A protein surface that mixes oily side chains with polar backbone groups poses an awkward chemical problem. Covering the oily parts is favorable, but any polar group buried along the way loses its water and needs a new partner. The target here, a DUS-like FMN-binding domain-containing protein from Euteleostomi, offered such a surface to a 63-residue minibinder.

Target sequence, possibly a single domain of the protein: MIVNSVSLCYHNKLILAPMVRVGTLPMRLLALDYGADIVYCEELIDLKMLQCKRVVNEVLKTVDFVAPDDRVIFRTCEREQSRVVFQMGTSDAERALAVARLVENDVAGIDVNMGCPKEYSTKGGMGAALLSDPDKIEKILSTLVKGTRRPVTCKIRILPSLEDTLSLVKRIERTGIAAITVHGRKREERPQHPVSCEVIKAIAETLSIPVIAK

Starting binder sequence: PSDAEVAEEMREAIREFAKKHGIEISEETINEIAKVFILSGAERFFFIIPAPDGIIYEFEFHR

All structures and binding changes below were computed, not measured. Each step made one or more replacements in the running best, the top-ranked binder up to that point.

## Step 1: Phe45Val

Phe45Val put a smaller, branched side chain in the binder's first strand. The starting design had no reliable placement on the target, so the contacts of Phe45 were unknown. The replacement was predicted to weaken binding and was dropped. The variant could not be placed reliably either, leaving no structural explanation.

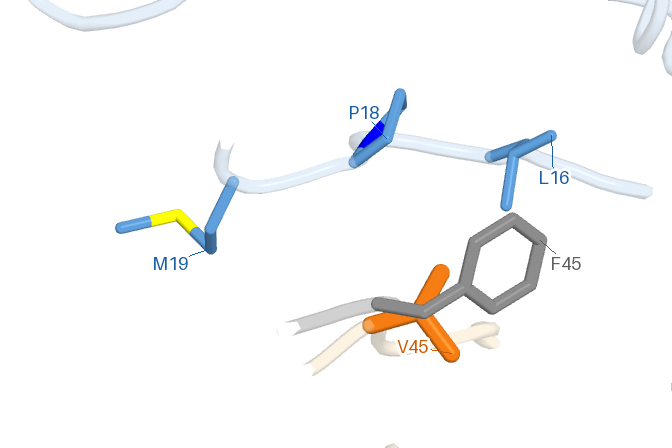
Phe45Val is shown with the old side chain in gray, the new one in orange, and target Leu16, Pro18 and Met19 in blue. Throughout, dashed lines are the polar contacts of just the one model drawn; the text counts only contacts that most of the models share.

## Step 2: Phe46Gly/Phe47Trp

Phe46Gly/Phe47Trp changed the next two residues of that strand, whose contacts were likewise unknown. Following these replacements, the complex showed greatly improved predicted binding, and the variant became the running best.

The binder now took up a defined position. Its Gly46 made a backbone hydrogen bond with target Ala17, while Trp47 lay against target Leu14, Ala31 and Ala36. Removing one ring may have let the backbones meet while enlarging the other filled a hydrophobic hollow, but this step could not separate the two effects.

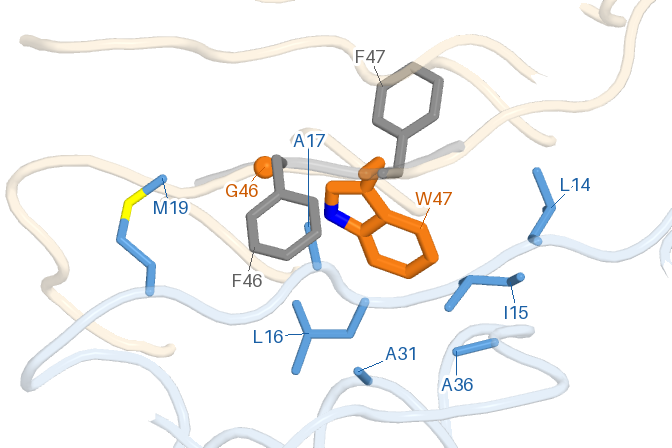
Phe46Gly/Phe47Trp is shown with target residues including Leu14, Ala17, Ala31 and Ala36.

## Step 3: Glu58Asp

Glu58Asp shortened an acidic side chain in the binder's second strand. Glu58 had touched target Ala17, formed a salt bridge with Lys214 and paired its backbone with Ala213. Once the replacement was introduced, the modelled interaction weakened sharply, so glutamate stayed.

Asp58 kept the salt bridge and backbone bond but no longer reached Ala17, and binder Ile49 lost contact with target Leu14. Holding the same charge pair with a shorter side chain may have pulled the strands out of position.

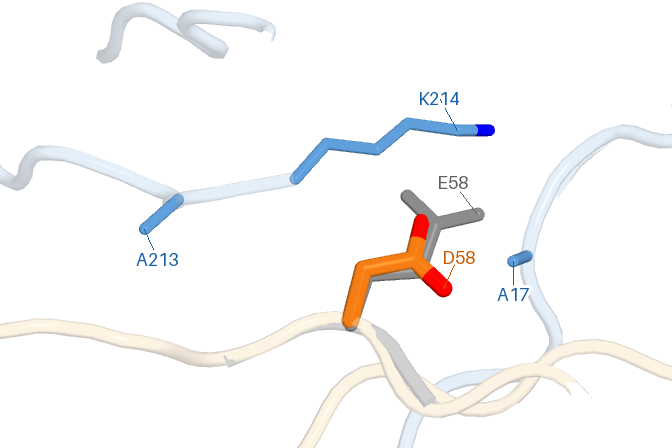
Glu58Asp is shown beside target Ala17, Ala213 and Lys214.

## Step 4: Arg44Val

Arg44Val replaced a long, charged first-strand residue that rested against target Met19. The variant was predicted to bind far more loosely than the running best and was set aside.

Valine still touched Met19. Elsewhere, binder Phe45 gained a contact with target Leu16 and binder Leu39 lost one with target Tyr34, suggesting that the binder had shifted to a less favorable seat.

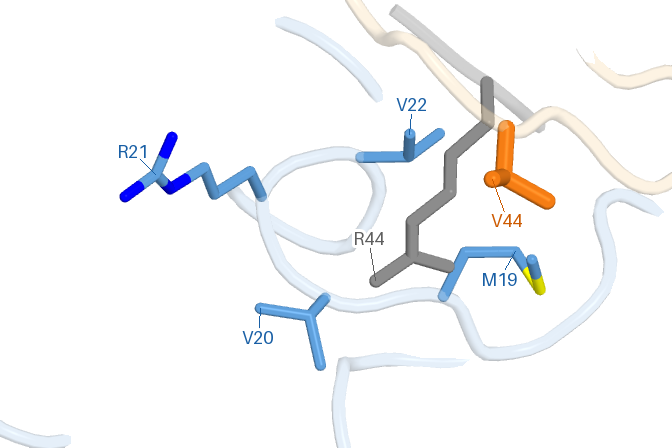
Arg44Val is shown with target Met19, Val20, Arg21 and Val22.

## Step 5: Gly46Ile

Gly46Ile added a branched side chain where the binder's backbone bonded to target Ala17. The variant's predicted engagement with the target faded dramatically, and glycine was retained.

No dependable bound arrangement remained. Since the designs with phenylalanine here had also lacked one, a bulky residue at position 46 probably kept the two backbones apart.

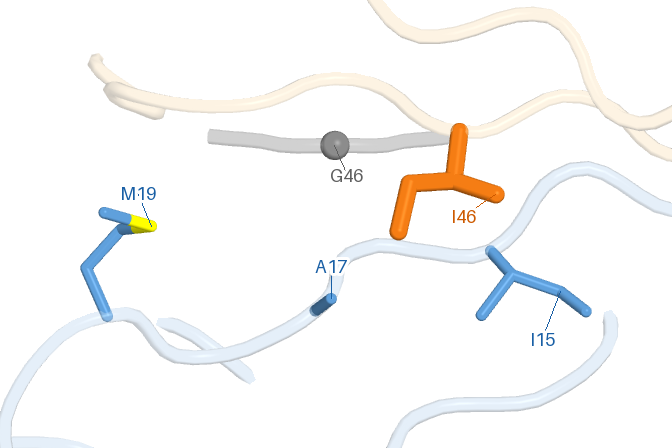
Gly46Ile is shown near target Ile15, Ala17 and Met19.

## Step 6: Ile48His/Glu58Ile

Ile48His/Glu58Ile altered both binder strands. Ile48 had paired its backbone with target Ile15 and nestled among Ile15, Ala17 and Ile212, while Glu58 had met target Ala17, Ala213 and Lys214. The pair had essentially no effect on predicted binding and was not carried forward.

His48 kept all the same partners. Ile58 retained the backbone bond and still touched Lys214, but gave up Ala17 and the salt bridge. That charge pair therefore seemed dispensable here, although one replacement could have offset the other.

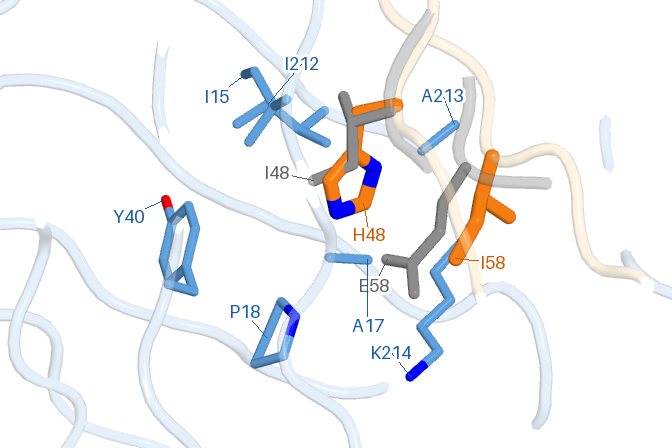
Ile48His/Glu58Ile is shown with target residues including Ile15, Ala17, Ile212 and Lys214.

## Step 7: Ser40Gln/Ile56Thr

Ser40Gln/Ile56Thr changed the binder's second helix and second strand. Ser40 had touched target Met27, and Ile56 had leaned on target Tyr10 and Ile212 while making backbone bonds to Val211 and Ala213. Following the replacements, the complex showed severely impaired binding in the prediction, and the running best stood.

The binder's position became uncertain. The longer glutamine may have crowded the target near Met27, but neither replacement could be blamed alone.

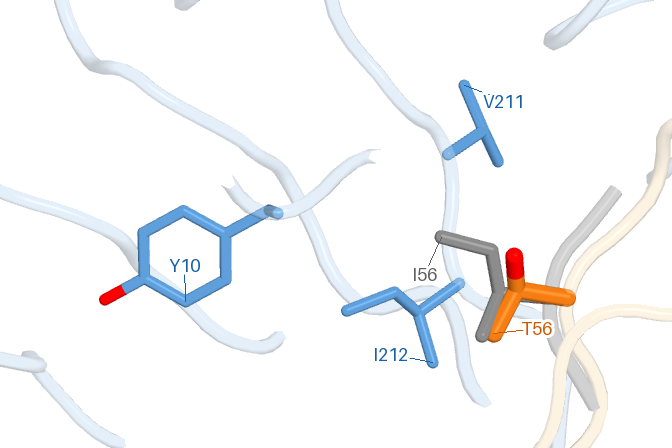
Ile56Thr is shown beside target Tyr10, Val211 and Ile212.

## Step 8: Ile48Val

Ile48Val trimmed one carbon from the first-strand side chain that touched target Ile15, Ala17 and Ile212. Once valine was in place, the computed interaction weakened, so isoleucine stayed.

Val48 preserved the backbone bond to Ile15 and the packing with Ile15 and Ile212, but fell short of Ala17. The resulting gap may have mattered in this version of the binder.

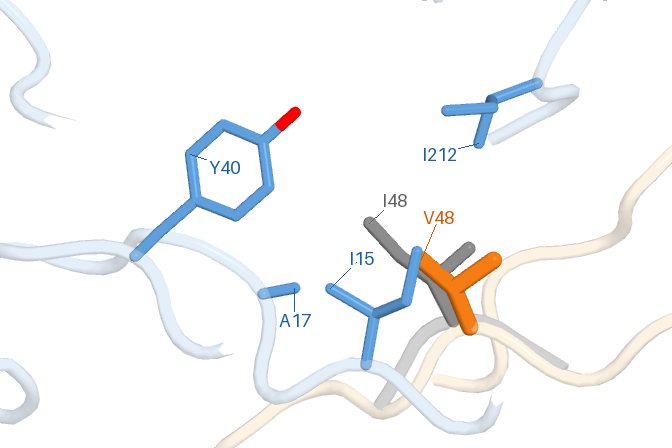
Ile48Val is shown among target Ile15, Ala17, Tyr40 and Ile212.

## Step 9: Glu32Asn

Glu32Asn put a shorter, neutral residue in the binder's second helix, where glutamate had lain against target Tyr34. This binder was predicted to be tighter than the running best and took its place.

Asn32 still touched Tyr34, and binder Ile49 lost its contact with target Leu14, so the contacts did not explain the gain. One possibility is that a neutral amide cost less than a charge to shield from water beside the ring.

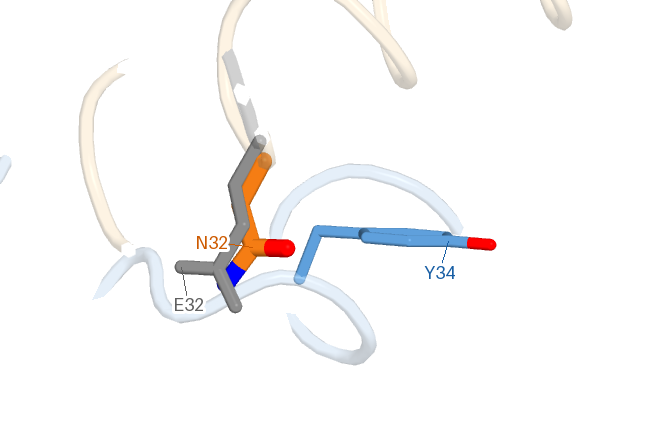
Glu32Asn is shown next to target Tyr34.

## Step 10: Gly46Ser

Gly46Ser added a small polar side chain at the binder position bonded to target Ala17. The variant's engagement was predicted to remain about steady, and the running best kept its glycine.

The backbone bond survived. Binder Arg44 came close to the like-charged target Arg21, and binder Glu60 lost a salt bridge with target Lys214, at no clear net cost. Position 46 apparently had room for serine, though not for isoleucine.

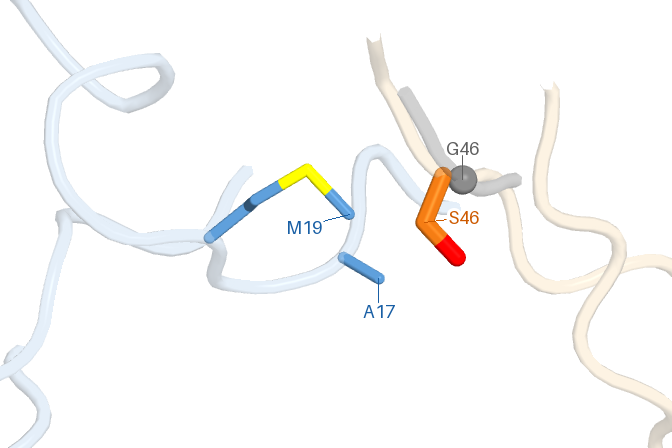
Gly46Ser is shown with target Ala17 and Met19.

## Step 11: Trp47Phe

Trp47Phe restored the starting residue at a first-strand position where tryptophan now touched target Leu14, Leu16, Ala31 and Ala36. The replacement weakened predicted binding and was not kept.

Of those four partners, phenylalanine reached only Leu14. The binder also lost Pro50's contact with target Lys13 and Glu60's salt bridge with target Lys214. New links from binder Asn32 to the backbone of target Tyr34, and from binder Phe45 to target Leu16, evidently did not compensate. This isolated a contribution from tryptophan, whose larger ring system probably filled the space better.

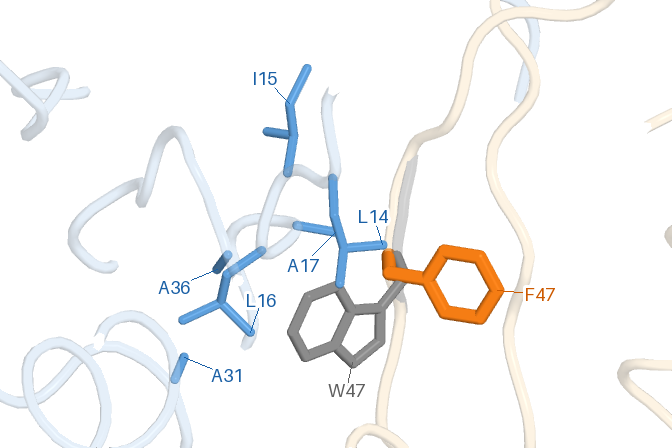
Trp47Phe is shown with target residues including Leu14, Leu16, Ala31 and Ala36.

## Step 12: Arg44Val/Glu58Ser

Arg44Val/Glu58Ser removed a charge from each binder strand. Arg44 had touched target Met19, and Glu58 had reached target Ala17 while bonding with Ala213 and Lys214. Following the pair, the modelled complex showed impaired binding, and neither replacement was kept.

Val44 still met Met19. Ser58 held the backbone bond and touched Lys214, without the salt bridge or Ala17 contact. Arg44Val had been costly alone in an earlier background and may have been responsible again, leaving serine's role unresolved.

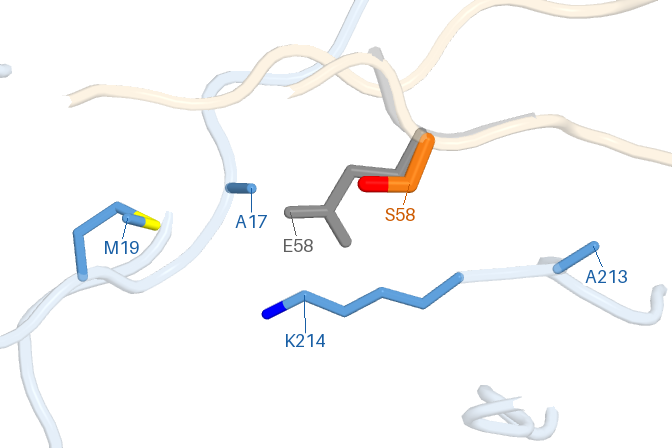
Glu58Ser is shown with target Ala17, Met19, Ala213 and Lys214.

## Step 13: Val36Ile

Val36Ile added one carbon to a residue of the binder's second helix that sat against target Met27, Leu30, Ala31 and Tyr34. With isoleucine introduced, the predicted interaction weakened, and valine stayed.

Ile36 touched the same residues, and binder Trp47 picked up target Ile15. The contacts offered no clear cause, though valine may already have filled the available space between the helices.

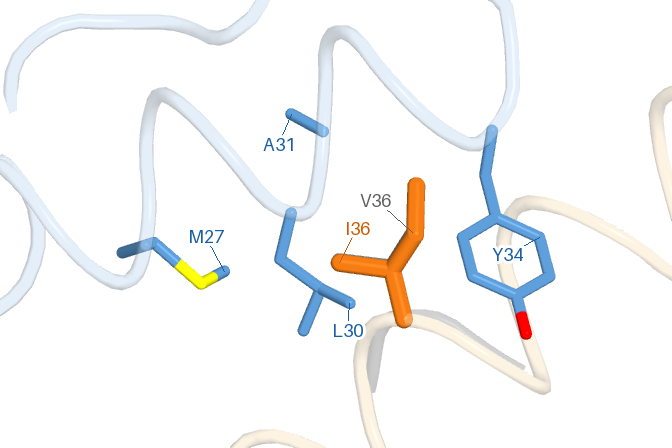
Val36Ile is shown against target Met27, Leu30, Ala31 and Tyr34.

## Step 14: Tyr57Ile

Tyr57Ile removed an aromatic ring from the binder's second strand, where it had rested on target Ala213. The prediction put this binder roughly on par with the running best, which was left unchanged.

Ile57 only grazed Ala213, and binder Val36 lost contact with target Met27. The tyrosine's packing therefore seemed to contribute little.

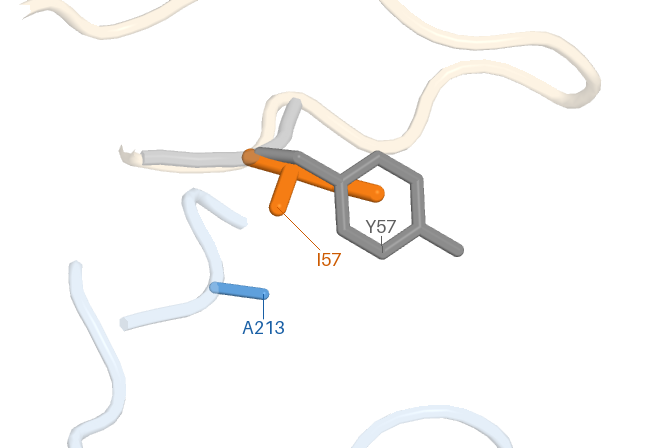
Tyr57Ile is shown beside target Ala213.

## Step 15: Ser40Trp

Ser40Trp placed a very large side chain where the binder's small helical serine had touched target Met27. The variant's computed engagement fell steeply, and it was discarded.

Trp40 touched both Pro26 and Met27 on the target, while binder Arg44 moved near target Arg21. The same approach of positive charges had been tolerated in step 10, so crowding by the ring seemed the likelier cause. That would also fit the result for the glutamine-containing pair in step 7.

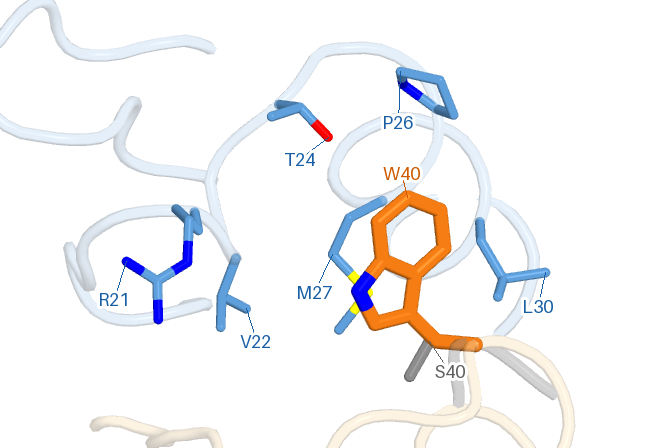
Ser40Trp is shown with target residues including Arg21, Pro26 and Met27.

## Step 16: Ile56Ser

Ile56Ser put a small polar residue in the binder's second strand, where isoleucine had contacted target Tyr10 and Ile212 and made backbone bonds with Val211 and Ala213. Following the replacement, the complex showed much stronger predicted binding, and this became the running best.

Ser56 kept both backbone bonds and the Ile212 contact but left Tyr10, and binder Val36 lost target Met27. No added contact explained the gain. Perhaps a small, unbranched side chain let the strands pair with less strain. The threonine tried in step 7 was branched, but its effect could not be separated from that of Ser40Gln.

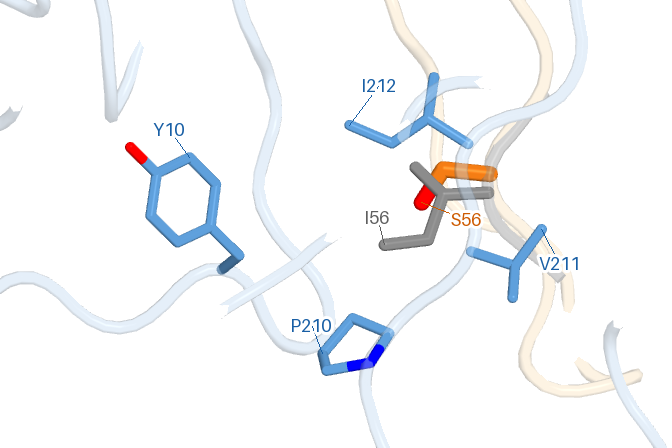
Ile56Ser is shown with target Tyr10, Pro210, Val211 and Ile212.

## Step 17: Ile48Val

Ile48Val was tried again, now in a binder carrying Asn32 and Ser56. Ile48 still touched target Ile15, Ala17 and Ile212. Once valine was introduced, the modelled interaction persisted about unaltered, and the running best kept isoleucine.

As in step 8, valine lost Ala17 and held the backbone bond to Ile15. The same local change had given a different outcome, suggesting that its cost depended on the rest of the binder.

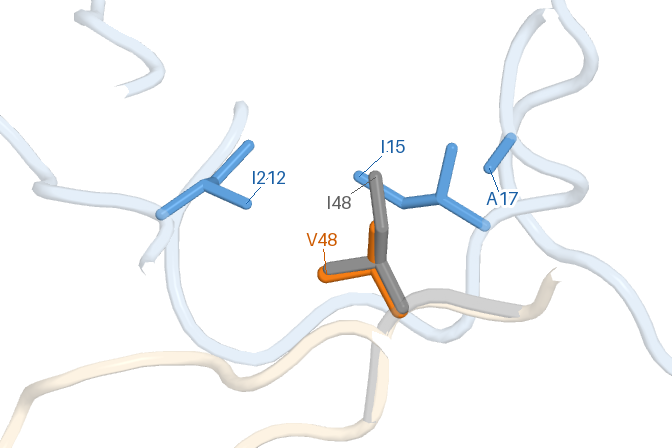
Ile48Val is shown beside target Ile15, Ala17 and Ile212.

## Step 18: Trp47Ile/Ser56Ile

Trp47Ile/Ser56Ile put isoleucine into both binder strands. Trp47 had touched target Leu14, Leu16, Ala31 and Ala36, and Ser56 had lain along target Val211, Ile212 and Ala213. The pair greatly weakened predicted binding and was rejected.

Ile47 reached only Leu14, while Ile56 regained target Tyr10. Binder Arg44 lost its hold on target Met19, Val20 and Val22, although binder Ile33 and Phe45 found new hydrophobic contacts. Both replacements probably contributed, since steps 11 and 16 had separately favored tryptophan and serine.

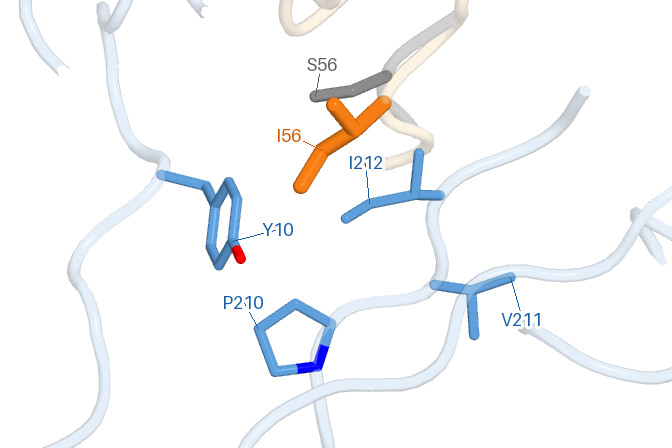
Ser56Ile is shown with target Tyr10, Pro210, Val211 and Ile212.

## What the target wants from a binder

The best design overall came from step 16. It carried Glu32Asn/Phe46Gly/Phe47Trp/Ile56Ser, had a confidently modelled interface, and ranked far above the start in predicted binding.

Its sequence: PSDAEVAEEMREAIREFAKKHGIEISEETINNIAKVFILSGAERFGWIIPAPDGISYEFEFHR

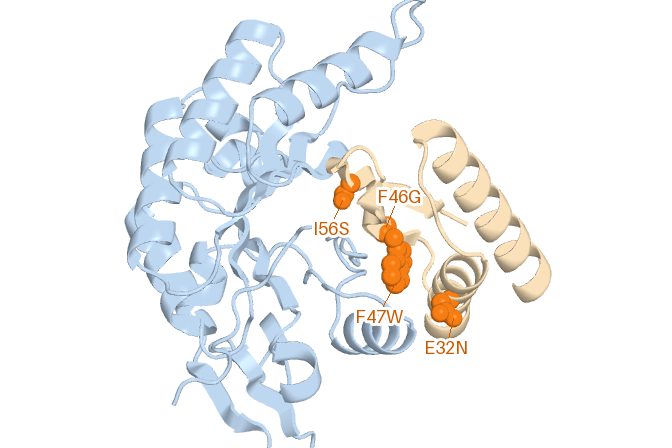
The whole final complex is shown with the target in pale blue, the binder in pale orange, and side chains that differ from the start as orange spheres.

The predictions favored a binder that paired its backbone with two stretches of the target. Binder positions 46 and 48 bonded to target Ala17 and Ile15, and positions 56 and 58 to target Val211 and Ala213. Along these strands, the preferred side chains were glycine or serine at 46, serine over isoleucine at 56, and tryptophan at 47 to span target Leu14, Leu16, Ala31 and Ala36. Arginine was favored at 44, where it lay along target Met19 and Val22 and hydrogen-bonded to the backbone of Val20. Isoleucine at 48 and glutamate at 58 were dependable, though each could be exchanged in some settings, and position 57 accepted isoleucine for tyrosine.

Where the binder's second helix met the target's helix, the predictions favored modest side chains: neutral asparagine at 32, valine at 36 and serine at 40. They argued against extra bulk at binder positions 36, 40 and 46, a smaller residue at 47, valine at 44 and aspartate at 58.